# Reading an antibody interface on UPF0102 protein CMM74_00840

What must an antibody solve to hold this site? The target is UPF0102 protein CMM74_00840, from Alphaproteobacteria. Its surface here mixes greasy helix and strand side chains with acids, histidines and arginines, so a binder has to cover the oily patches without stranding a charge, and match the polar groups between them. All structures and binding effects below are computed predictions; none has been measured.

Target sequence: MALSVGKKEYRARYQAWQFGLIAEGLAALMLRLKGYRILARRFRTPSGEIDLAAGRDRTVAFLEVKARSNFTAAAAVTATQHRRIERAAELFLAQYPKFHGFDYHFDLVAVMPWRLPRHLPDAWRQDM

Starting design, VH and VL: VH: QVQLVQSGGGVVQPGRSLKLSCLASGYYISHYAMNWVKQRPGRGLEWIGRINSLLGIKHYNQDFKDRFTISRDKSKNTLYLQMNSLRPEDTAVYYCARNYDHTLRDWGQGTLVTVSS VL: DIQMTQSPSTLSASVGDRVTITCKASENINTFLSWYQQKPGKAPKLLIYGASNLQTGVPSRFSGSGSGTDFTLTISSLQPDDFATYYCGQNYKIPLTFGQGTKVEVK

Co-folded model of the target and the binder:
Amino acid sequence: MALSVGKKEYRARYQAWQFGLIAEGLAALMLRLKGYRILARRFRTPSGEIDLAAGRDRTVAFLEVKARSNFTAAAAVTATQHRRIERAAELFLAQYPKFHGFDYHFDLVAVMPWRLPRHLPDAWRQDM
Amino acid sequence: QVQLVQSGGGVVQPGRSLKLSCLASGYYISHYAMNWVKQRPGRGLEWIGRINSLLGIKHYNQDFKDRFTISRDKSKNTLYLQMNSLRPEDTAVYYCARNYDHTLRDWGQGTLVTVSS
Amino acid sequence: DIQMTQSPSTLSASVGDRVTITCKASENINTFLSWYQQKPGKAPKLLIYGASNLQTGVPSRFSGSGSGTDFTLTISSLQPDDFATYYCGQNYKIPLTFGQGTKVEVK
Repeated sequence: MALSVGKKEYRARYQAWQFGLIAEGLAALMLRLKGYRILARRFRTPSGEIDLAAGRDRTVAFLEVKARSNFTAAAAVTATQHRRIERAAELFLAQYPKFHGFDYHFDLVAVMPWRLPRHLPDAWRQDM
Repeated sequence: QVQLVQSGGGVVQPGRSLKLSCLASGYYISHYAMNWVKQRPGRGLEWIGRINSLLGIKHYNQDFKDRFTISRDKSKNTLYLQMNSLRPEDTAVYYCARNYDHTLRDWGQGTLVTVSS
Repeated sequence: DIQMTQSPSTLSASVGDRVTITCKASENINTFLSWYQQKPGKAPKLLIYGASNLQTGVPSRFSGSGSGTDFTLTISSLQPDDFATYYCGQNYKIPLTFGQGTKVEVK
């Protein structure tokens, strides 16, 4: 009973981790099909993280990839997520001066089972 | 809904200074480049400069960079234009504008600055 | 700096006329060209972005075309609300620059 519960929790976390990797790969593919060049994956810092950074036409998009069972859950954003992606974006730009002077977007990619990924530009707003 | 509400204009004497404000709502001011644009009475549009998004890198039209300074306060979501050593030719309406997708998409209502003796 | 040249500077037209305004850039700006409308006492209003994309809320009688150096704004059937000054502006390189404006006035 106890070992079965622990093994079930371990499998669930492992499957969620693998689903996140698949979702990120699908998001990256979708972005490439839209003409983006992937600049970074899983850019992590002590204060925040970016799942994908992608460039197109003097623009850098900083993206969160959310994989959920439905669109409402996948499209949900929070102020905490905003602060984390913003802080990571600042560090990314500090390391890559060639992108200074570009436009920057903070976008979301919603990934759901059995559906095409959806790109949600400018997903965070001040009053959320 | 994006809104830019401007304030801080008025009549000032030559040689004096003035600070214009542009309060943004509906978005985080640090996410987009913010611009100042000058329009003299009966004249066209002249770009003054901008403060870039996240890192706050500033770029100026050479005609203004010695006397005008752009700044922002992220906690107040407000853009500023500090204008020093004002001259009669600085008499104009001054607009703030948000850069989005390589265009000046959203504009403030404008602030009249009149420099006269 | 990229010089933007509009023509004509002034255009007299009647309601119902087809109006065409041109804008030339001194160097290739791809499609980083916007068209703005301005009425007296008001801020400029975005009409067209990316050379040809109609901004939300702008009537479909407005259209834009061009790429590279030559750009055109067209009003298919001029309405009373369209008497205004029009500017093109490039956002390809700093400094951002605008055309000198085209005033569309009643004939």

Residues are numbered sequentially along each chain. The starting design is the first working design, and each trial is compared with the working design of its moment.

## Trial 1

In VH, Y28 packs against target H82, Y32 hydrogen-bonds to D122, L54 covers a patch from E86 to F106, and L55 rests on L93 and H100. Does combining VH Y28S, Y32W, L54T and L55I make this binder stickier to the target?

No, it is predicted to be less sticky, and the working design stays as it was. The new contacts cannot be read reliably. One plausible reason is that serine and threonine offer less greasy surface than the residues they replace, but the four changes are not separated.

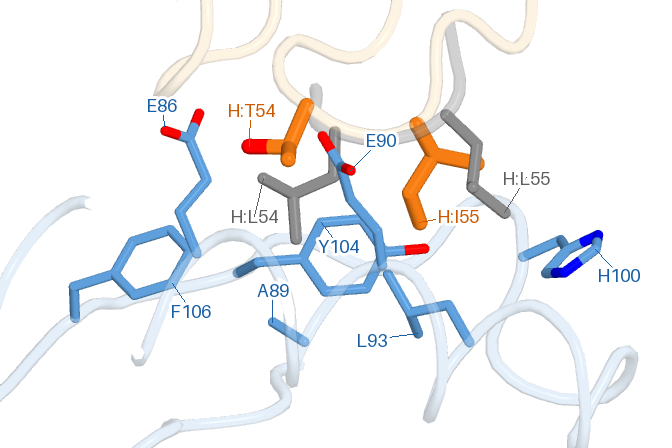
VH L54T and L55I laid onto the earlier design's pose, with the old side chains gray, the new ones orange and target residues E86, A89, E90, L93, H100, Y104 and F106 blue. Each close-up shows one of several predicted models, with close polar atoms joined by dashes; a bond that most other predictions lack is treated as absent in the text.

## Trial 2

VH Y28 packs on H82, N52 makes only passing contact near Y104, I57 packs on H100, and H102 bonds with D57, T59 and D103 while leaning on R58. Does the set VH Y28F, N52I, I57V and H102N reduce the binder's affinity for the target?

No, it is predicted to raise it, by a wide margin, and all four substitutions are carried forward. F28 now packs on H82, W124, R125 and Q126, and I52 on Y104. N102 keeps its bonds to the D57 backbone and D103, while V57 loses steady contact. The wider greasy contact at 28 and 52 probably helps, though no single change can claim the gain.

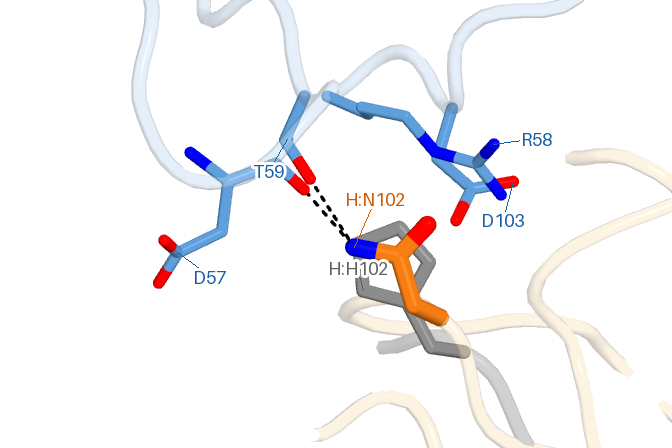
VH H102N with target residues D57, R58, T59 and D103.

## Trial 3

VH L54, in CDR-H2, packs on E86, E90 and F106. Compared with the working design, could you kindly tell me if the VH L54K version has improved binding to the target?

No, predicted binding has declined, and heavily; the working design is kept. No dependable contacts emerge for K54. This substitution stands alone, so the loss belongs to it. Lysine probably puts a charge where a greasy side chain is wanted, and the two nearby acids do not make up for that.

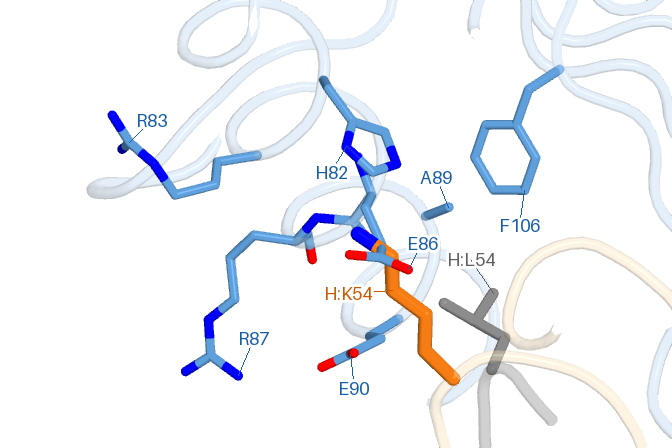
VH L54K laid onto the earlier design's pose, with target residues H82, R83, E86, R87, A89, E90 and F106.

## Trial 4

VH I52 packs on Y104, R98 forms a salt bridge with D122, and D101 hydrogen-bonds to H105; VL F32 packs on R58. What's the binding verdict on VH I52V, R98Y and D101A together with VL F32G?

Unfavorable: far weaker binding is predicted, and nothing is carried forward. The model gives no trustworthy placement for the new side chains. Losing the positive charge that pairs with D122 is a likely contributor, but the four effects are tangled.

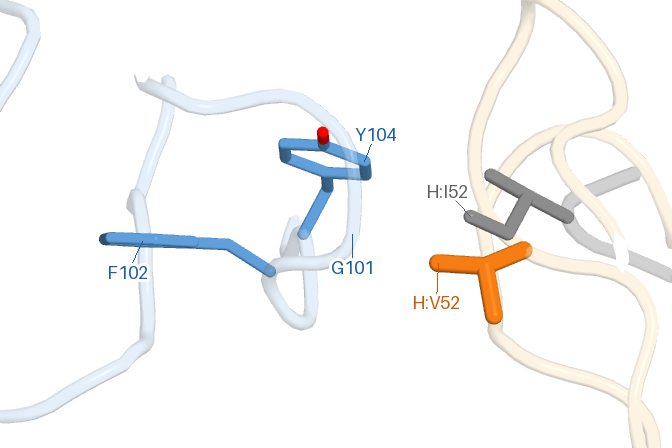
VH I52V with target residues G101, F102 and Y104.

## Trial 5

VH Y100 packs on H105 and D122, and VL N91 hydrogen-bonds to R58 through its backbone. How would binding to the target shift if the binder took on VH Y100F and VL N91H?

It would be expected to weaken, plainly, so the working design stands. F100 keeps the same packing, while VL H91 loses its steady contact. VH H31 gains packing on W124, and N77 a hydrogen bond to Q126. The lost bond to R58 may outweigh these gains, though the tyrosine's missing hydroxyl could matter too.

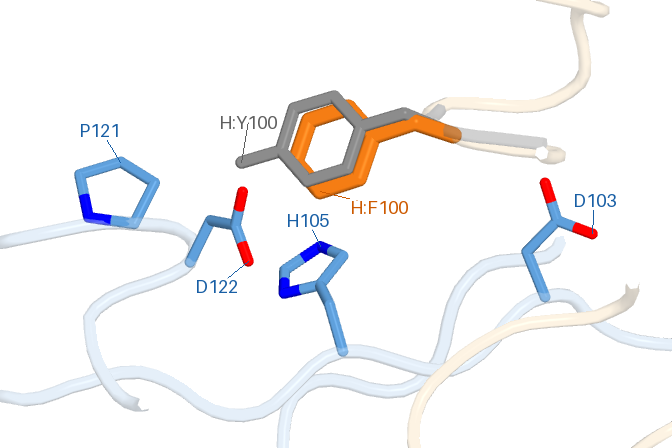
VH Y100F with target residues D103, H105, P121 and D122.

## Trial 6

VH L54 packs on E86, E90 and F106, Y100 on H105 and D122, and VL F32 on R58; VL K93 only brushes R58. Does the set VH L54G, Y100R, VL F32D and K93Y make this binder stickier to the target?

No, the prediction is much less sticky, and the working design is unchanged. The new contacts are unresolved. Glycine has no side chain with which to cover the patch under L54, a likely part of the loss, but the set does not isolate it.

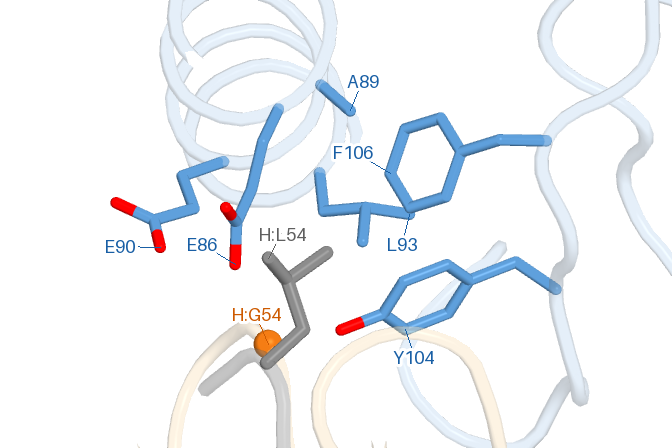
VH L54G with target residues E86, A89, E90, L93, Y104 and F106.

## Trial 7

In CDR-H1, VH F28 packs on H82, W124, R125 and Q126, while H31 hydrogen-bonds to H82 and packs on H82 and F106. Does pairing VH F28E with H31F reduce the binder's affinity for the target?

Yes, it is predicted to reduce it greatly, and neither substitution is kept. Neither new side chain settles into a believable position. Swapping the aromatic F28 for a charged glutamate is a probable cause, though this trial alone cannot separate the two.

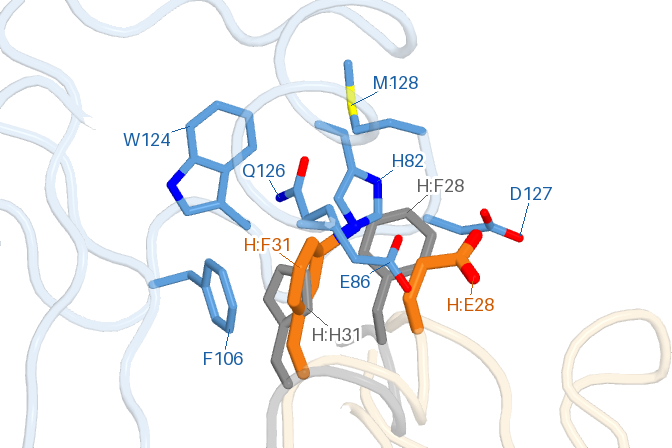
VH H31F and F28E with target residues H82, E86, F106, W124, Q126, D127 and M128.

## Trial 8

VH Y27 grazes Q126, S30 hydrogen-bonds to E86, N99 hydrogen-bonds to D103, and Y100 packs on H105 and D122. Compared with the working design, could you kindly tell me if the version with VH Y27F, S30K, N99V and Y100P has improved binding to the target?

No, predicted binding has declined sharply, and the working design remains. Its contacts are too uncertain to describe. Valine's side chain cannot replace asparagine's hydrogen bond to D103, which may be one of several losses.

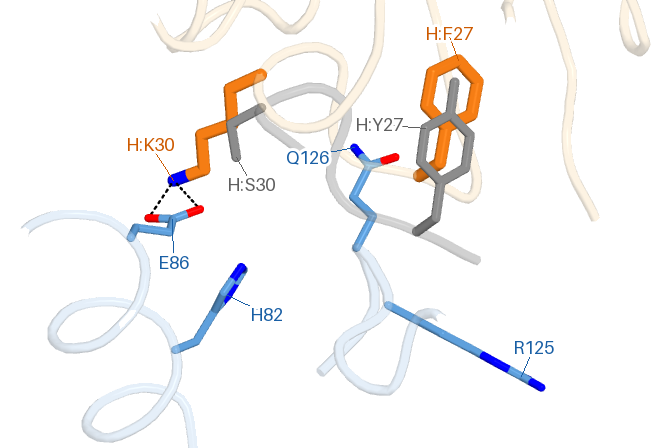
VH S30K and Y27F with target residues H82, E86, R125 and Q126.

## Trial 9

VH F28 packs on H82, W124, R125 and Q126, I52 packs on Y104, and N102 bonds to the D57 backbone and D103; VL Y92 bonds to R58 through its own backbone. What's the binding verdict on VH F28Y, I52M and N102S with VL Y92I?

Unfavorable: much weaker binding is predicted, and the working design is retained. The pose is too doubtful to show what replaces the old contacts. Y28 restores the starting residue and its polar hydroxyl, which may undo part of trial 2's gain, but the other three changes could equally be to blame.

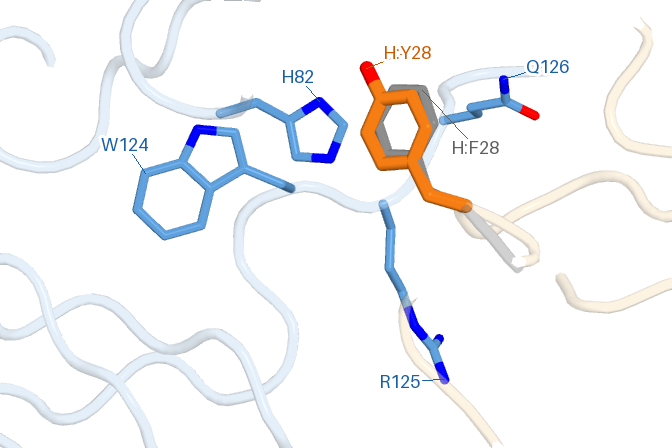
VH F28Y with target residues H82, W124, R125 and Q126.

## Trial 10

VH Y27 grazes Q126, S30 hydrogen-bonds to E86, L55 packs on L93 and Y104, and N99 hydrogen-bonds to D103. How would binding to the target shift if the binder took on VH Y27N, S30D, L55K and N99L?

It would likely weaken, by a large amount in the model, and the working design does not change. No new contact can be trusted. D30 would set one acid near another, E86, a likely penalty among others that cannot be ranked.

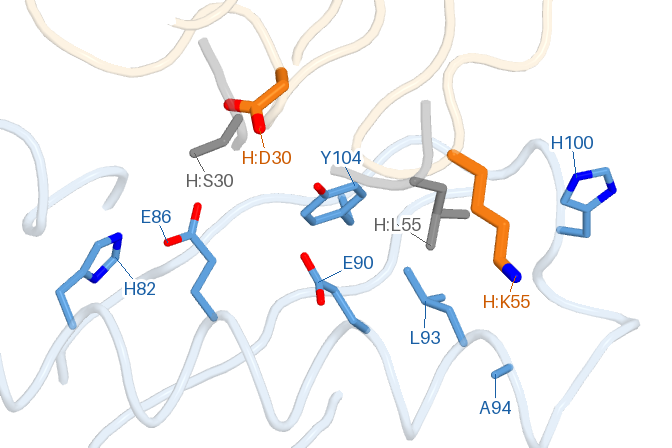
VH L55K and S30D with target residues H82, E86, E90, L93, A94, H100 and Y104.

## Trial 11

VH H31 hydrogen-bonds to H82 and packs on H82 and F106; VL F32 packs on R58. Does joining VH H31Q to VL F32Y make this binder stickier to the target?

No, far less sticky by prediction, and both substitutions are dropped. The modelled interface is not firm enough to read. Glutamine is polar like histidine but lacks its aromatic ring, which may cost packing on F106; the VL change could also contribute.

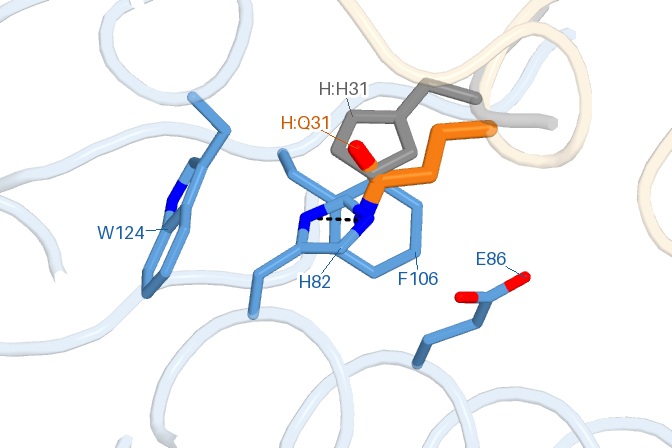
VH H31Q with target residues H82, E86, F106 and W124.

## Trial 12

VH F28 packs on H82, W124, R125 and Q126, and D101 hydrogen-bonds to H105; in VL, F32 packs on R58 and N91 bonds to it through its backbone. Does the set VH F28L, D101S, VL F32P and N91R reduce the binder's affinity for the target?

Yes, it is predicted to reduce it severely, and the working design holds. The replacements have no reliable positions. R91 would bring a positive charge near the target's R58, a plausible source of repulsion, but the losses cannot be divided among the four.

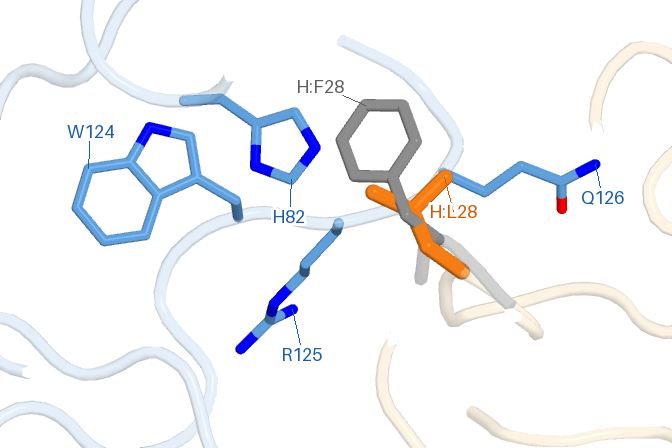
VH F28L with target residues H82, W124, R125 and Q126.

## Trial 13

VH Y32, in CDR-H1, packs on H105 and hydrogen-bonds to D122. Compared with the working design, could you kindly tell me if the VH Y32S version has improved binding to the target?

Yes, predicted binding has improved, plainly, and Y32S is carried forward. Yet S32 makes no steady contact with the target, so the contacts do not explain the gain. A small side chain may simply suit this spot better than a bulky aromatic one.

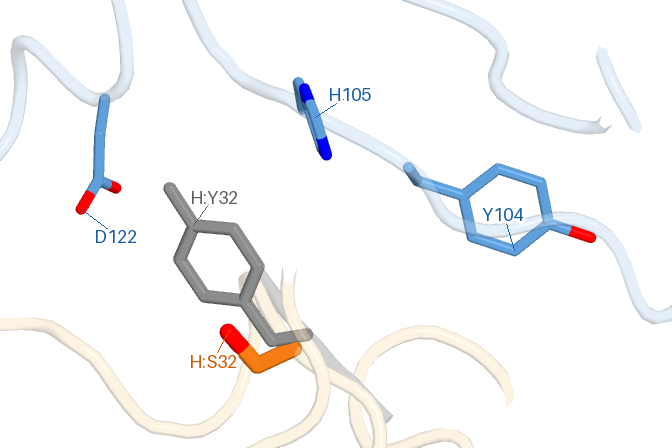
VH Y32S with target residues Y104, H105 and D122.

## Trial 14

VH H31 hydrogen-bonds to H82 and E86 and packs on H82 and F106, while R50 barely reaches G101; in VL, F32 and Y92 both pack on R58, and Y92's backbone also bonds to it. What's the binding verdict on VH H31N and R50L with VL F32E and Y92E?

Unfavorable: far weaker binding is predicted, and the working design carries on. The resulting contacts stay unclear. Asparagine lacks the ring that packs on F106, a possible factor, while two new acids near R58 evidently do not rescue the set.

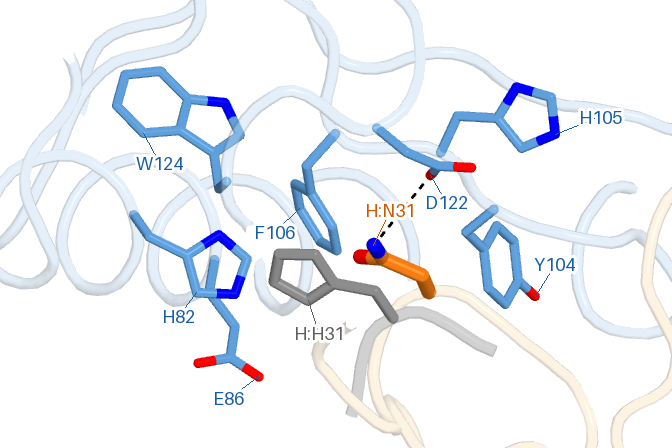
VH H31N with target residues H82, E86, Y104, H105, F106, D122 and W124.

## Trial 15

VH H31 still hydrogen-bonds to H82 and E86 and packs on H82 and F106. How would binding to the target shift if the binder took on VH H31F alone?

It would probably not shift, so H31 stays in the working design. F31 packs on H82, I85, E86, F106 and W124, but F28 loses W124 and N77 loses Q126. Broader aromatic packing seems to offset the lost hydrogen bonds. This also makes F28E the likelier culprit in trial 7, although that pair was tried before Y32S.

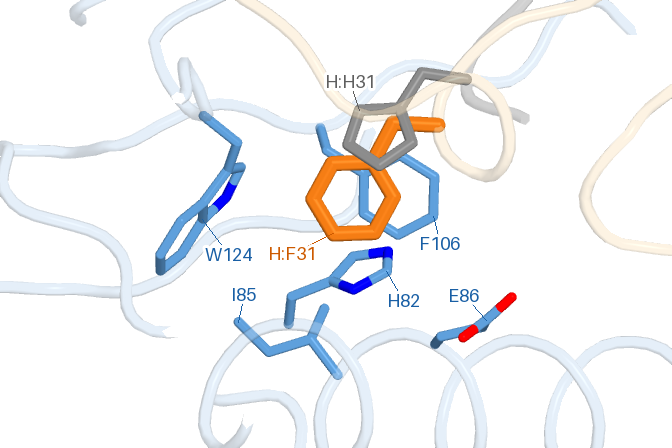
VH H31F with target residues H82, I85, E86, F106 and W124.

## Trial 16

VH L54 packs on E86, E90, Y104 and F106, and L55 on L93 and H100, while Y27 and D101 make only marginal contacts. Does the set VH Y27F, L54Q, L55I and D101Y make this binder stickier to the target?

No, it is predicted to be plainly less sticky, and the working design stays put. Q54 bonds to the E86 backbone and, through its own backbone, to Y104, but no longer packs on F106. I55 keeps L93 and H100, and Y101 bonds to D103 and H105. Polar Q54 probably gives up useful greasy contact, though the set does not prove it.

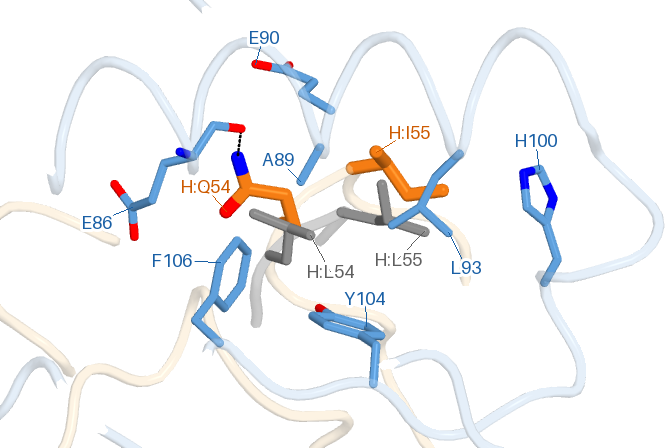
VH L54Q and L55I with target residues E86, A89, E90, L93, H100, Y104 and F106.

## Trial 17

Neither VH S53, in CDR-H2, nor VL I94, in CDR-L3, has steady contact with the target. Does pairing VH S53P with VL I94F reduce the binder's affinity for the target?

No, it is predicted to raise it, plainly, and both substitutions are carried forward. F94 packs on G101, and P53 just reaches Y104. Nearby, VH R50 now bonds to the H100 backbone and packs on G101, and S30's backbone bonds to Y104. The larger, aromatic F94 probably helps by filling space over G101, but the pair is not separated.

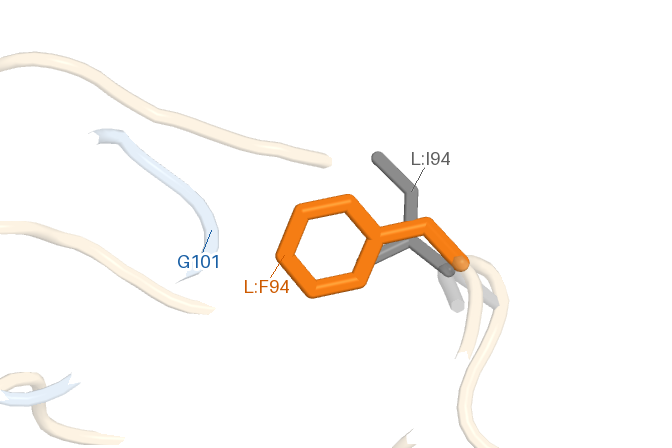
VL I94F, with the old binder laid onto the new pose, and target residue G101.

## Which design comes out best?

The working design after trial 17 does. It carries VH Y28F, Y32S, N52I, S53P, I57V and H102N with VL I94F, and is predicted to bind far more strongly than the start.

Final design, VH and VL: VH: QVQLVQSGGGVVQPGRSLKLSCLASGYFISHSAMNWVKQRPGRGLEWIGRIIPLLGVKHYNQDFKDRFTISRDKSKNTLYLQMNSLRPEDTAVYYCARNYDNTLRDWGQGTLVTVSS VL: DIQMTQSPSTLSASVGDRVTITCKASENINTFLSWYQQKPGKAPKLLIYGASNLQTGVPSRFSGSGSGTDFTLTISSLQPDDFATYYCGQNYKFPLTFGQGTKVEVK

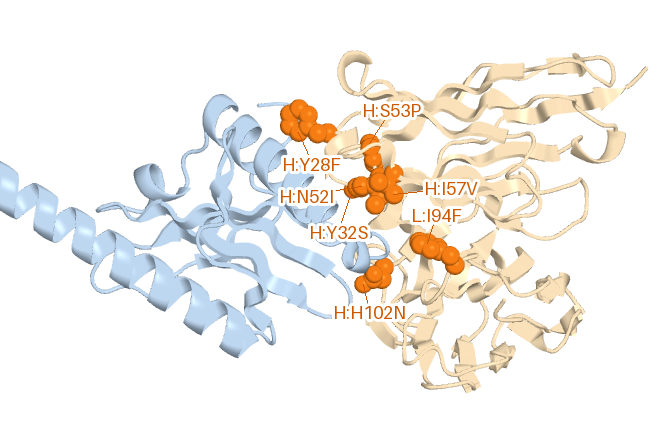
The whole final complex, target pale blue and binder pale orange, with side chains that differ from the start as orange spheres.

## What does this target want from a binder?

The predictions favor a greasy, aromatic CDR-H1 anchor at VH 28, where phenylalanine meets H82, W124, R125 and Q126. Serine, glutamate, tyrosine and leucine there all sit in weaker sets. At VH 31, histidine and phenylalanine look interchangeable, while glutamine and asparagine appear only in losing sets, so a ring seems useful. VH 32 favors small serine over tyrosine.

In CDR-H2, VH 54 gives the clearest warning: keep leucine and avoid lysine. Threonine, glycine and glutamine also fall in weaker sets. Leucine at 55 and isoleucine at 52 suit the neighboring greasy surface, with less certainty because their replacements were never tried alone.

Polar matching matters in CDR-H3. N102 reaches the D57 backbone, T59 and D103, and Y100 meets H105 and D122. Keeping R98 opposite D122 and N99 near D103 is prudent, though neither was tested alone. The same caution covers S30, which bonds to E86 and fares poorly in sets that make it lysine or aspartate.

From VL, the predictions favor aromatic F32 beside D57 and R58, and F94 over G101. Every set that changes F32 is far weaker, but always with other changes present. Above all, avoid putting charge into the greasy patches, and do not expect an extra hydrogen bond to repay lost packing.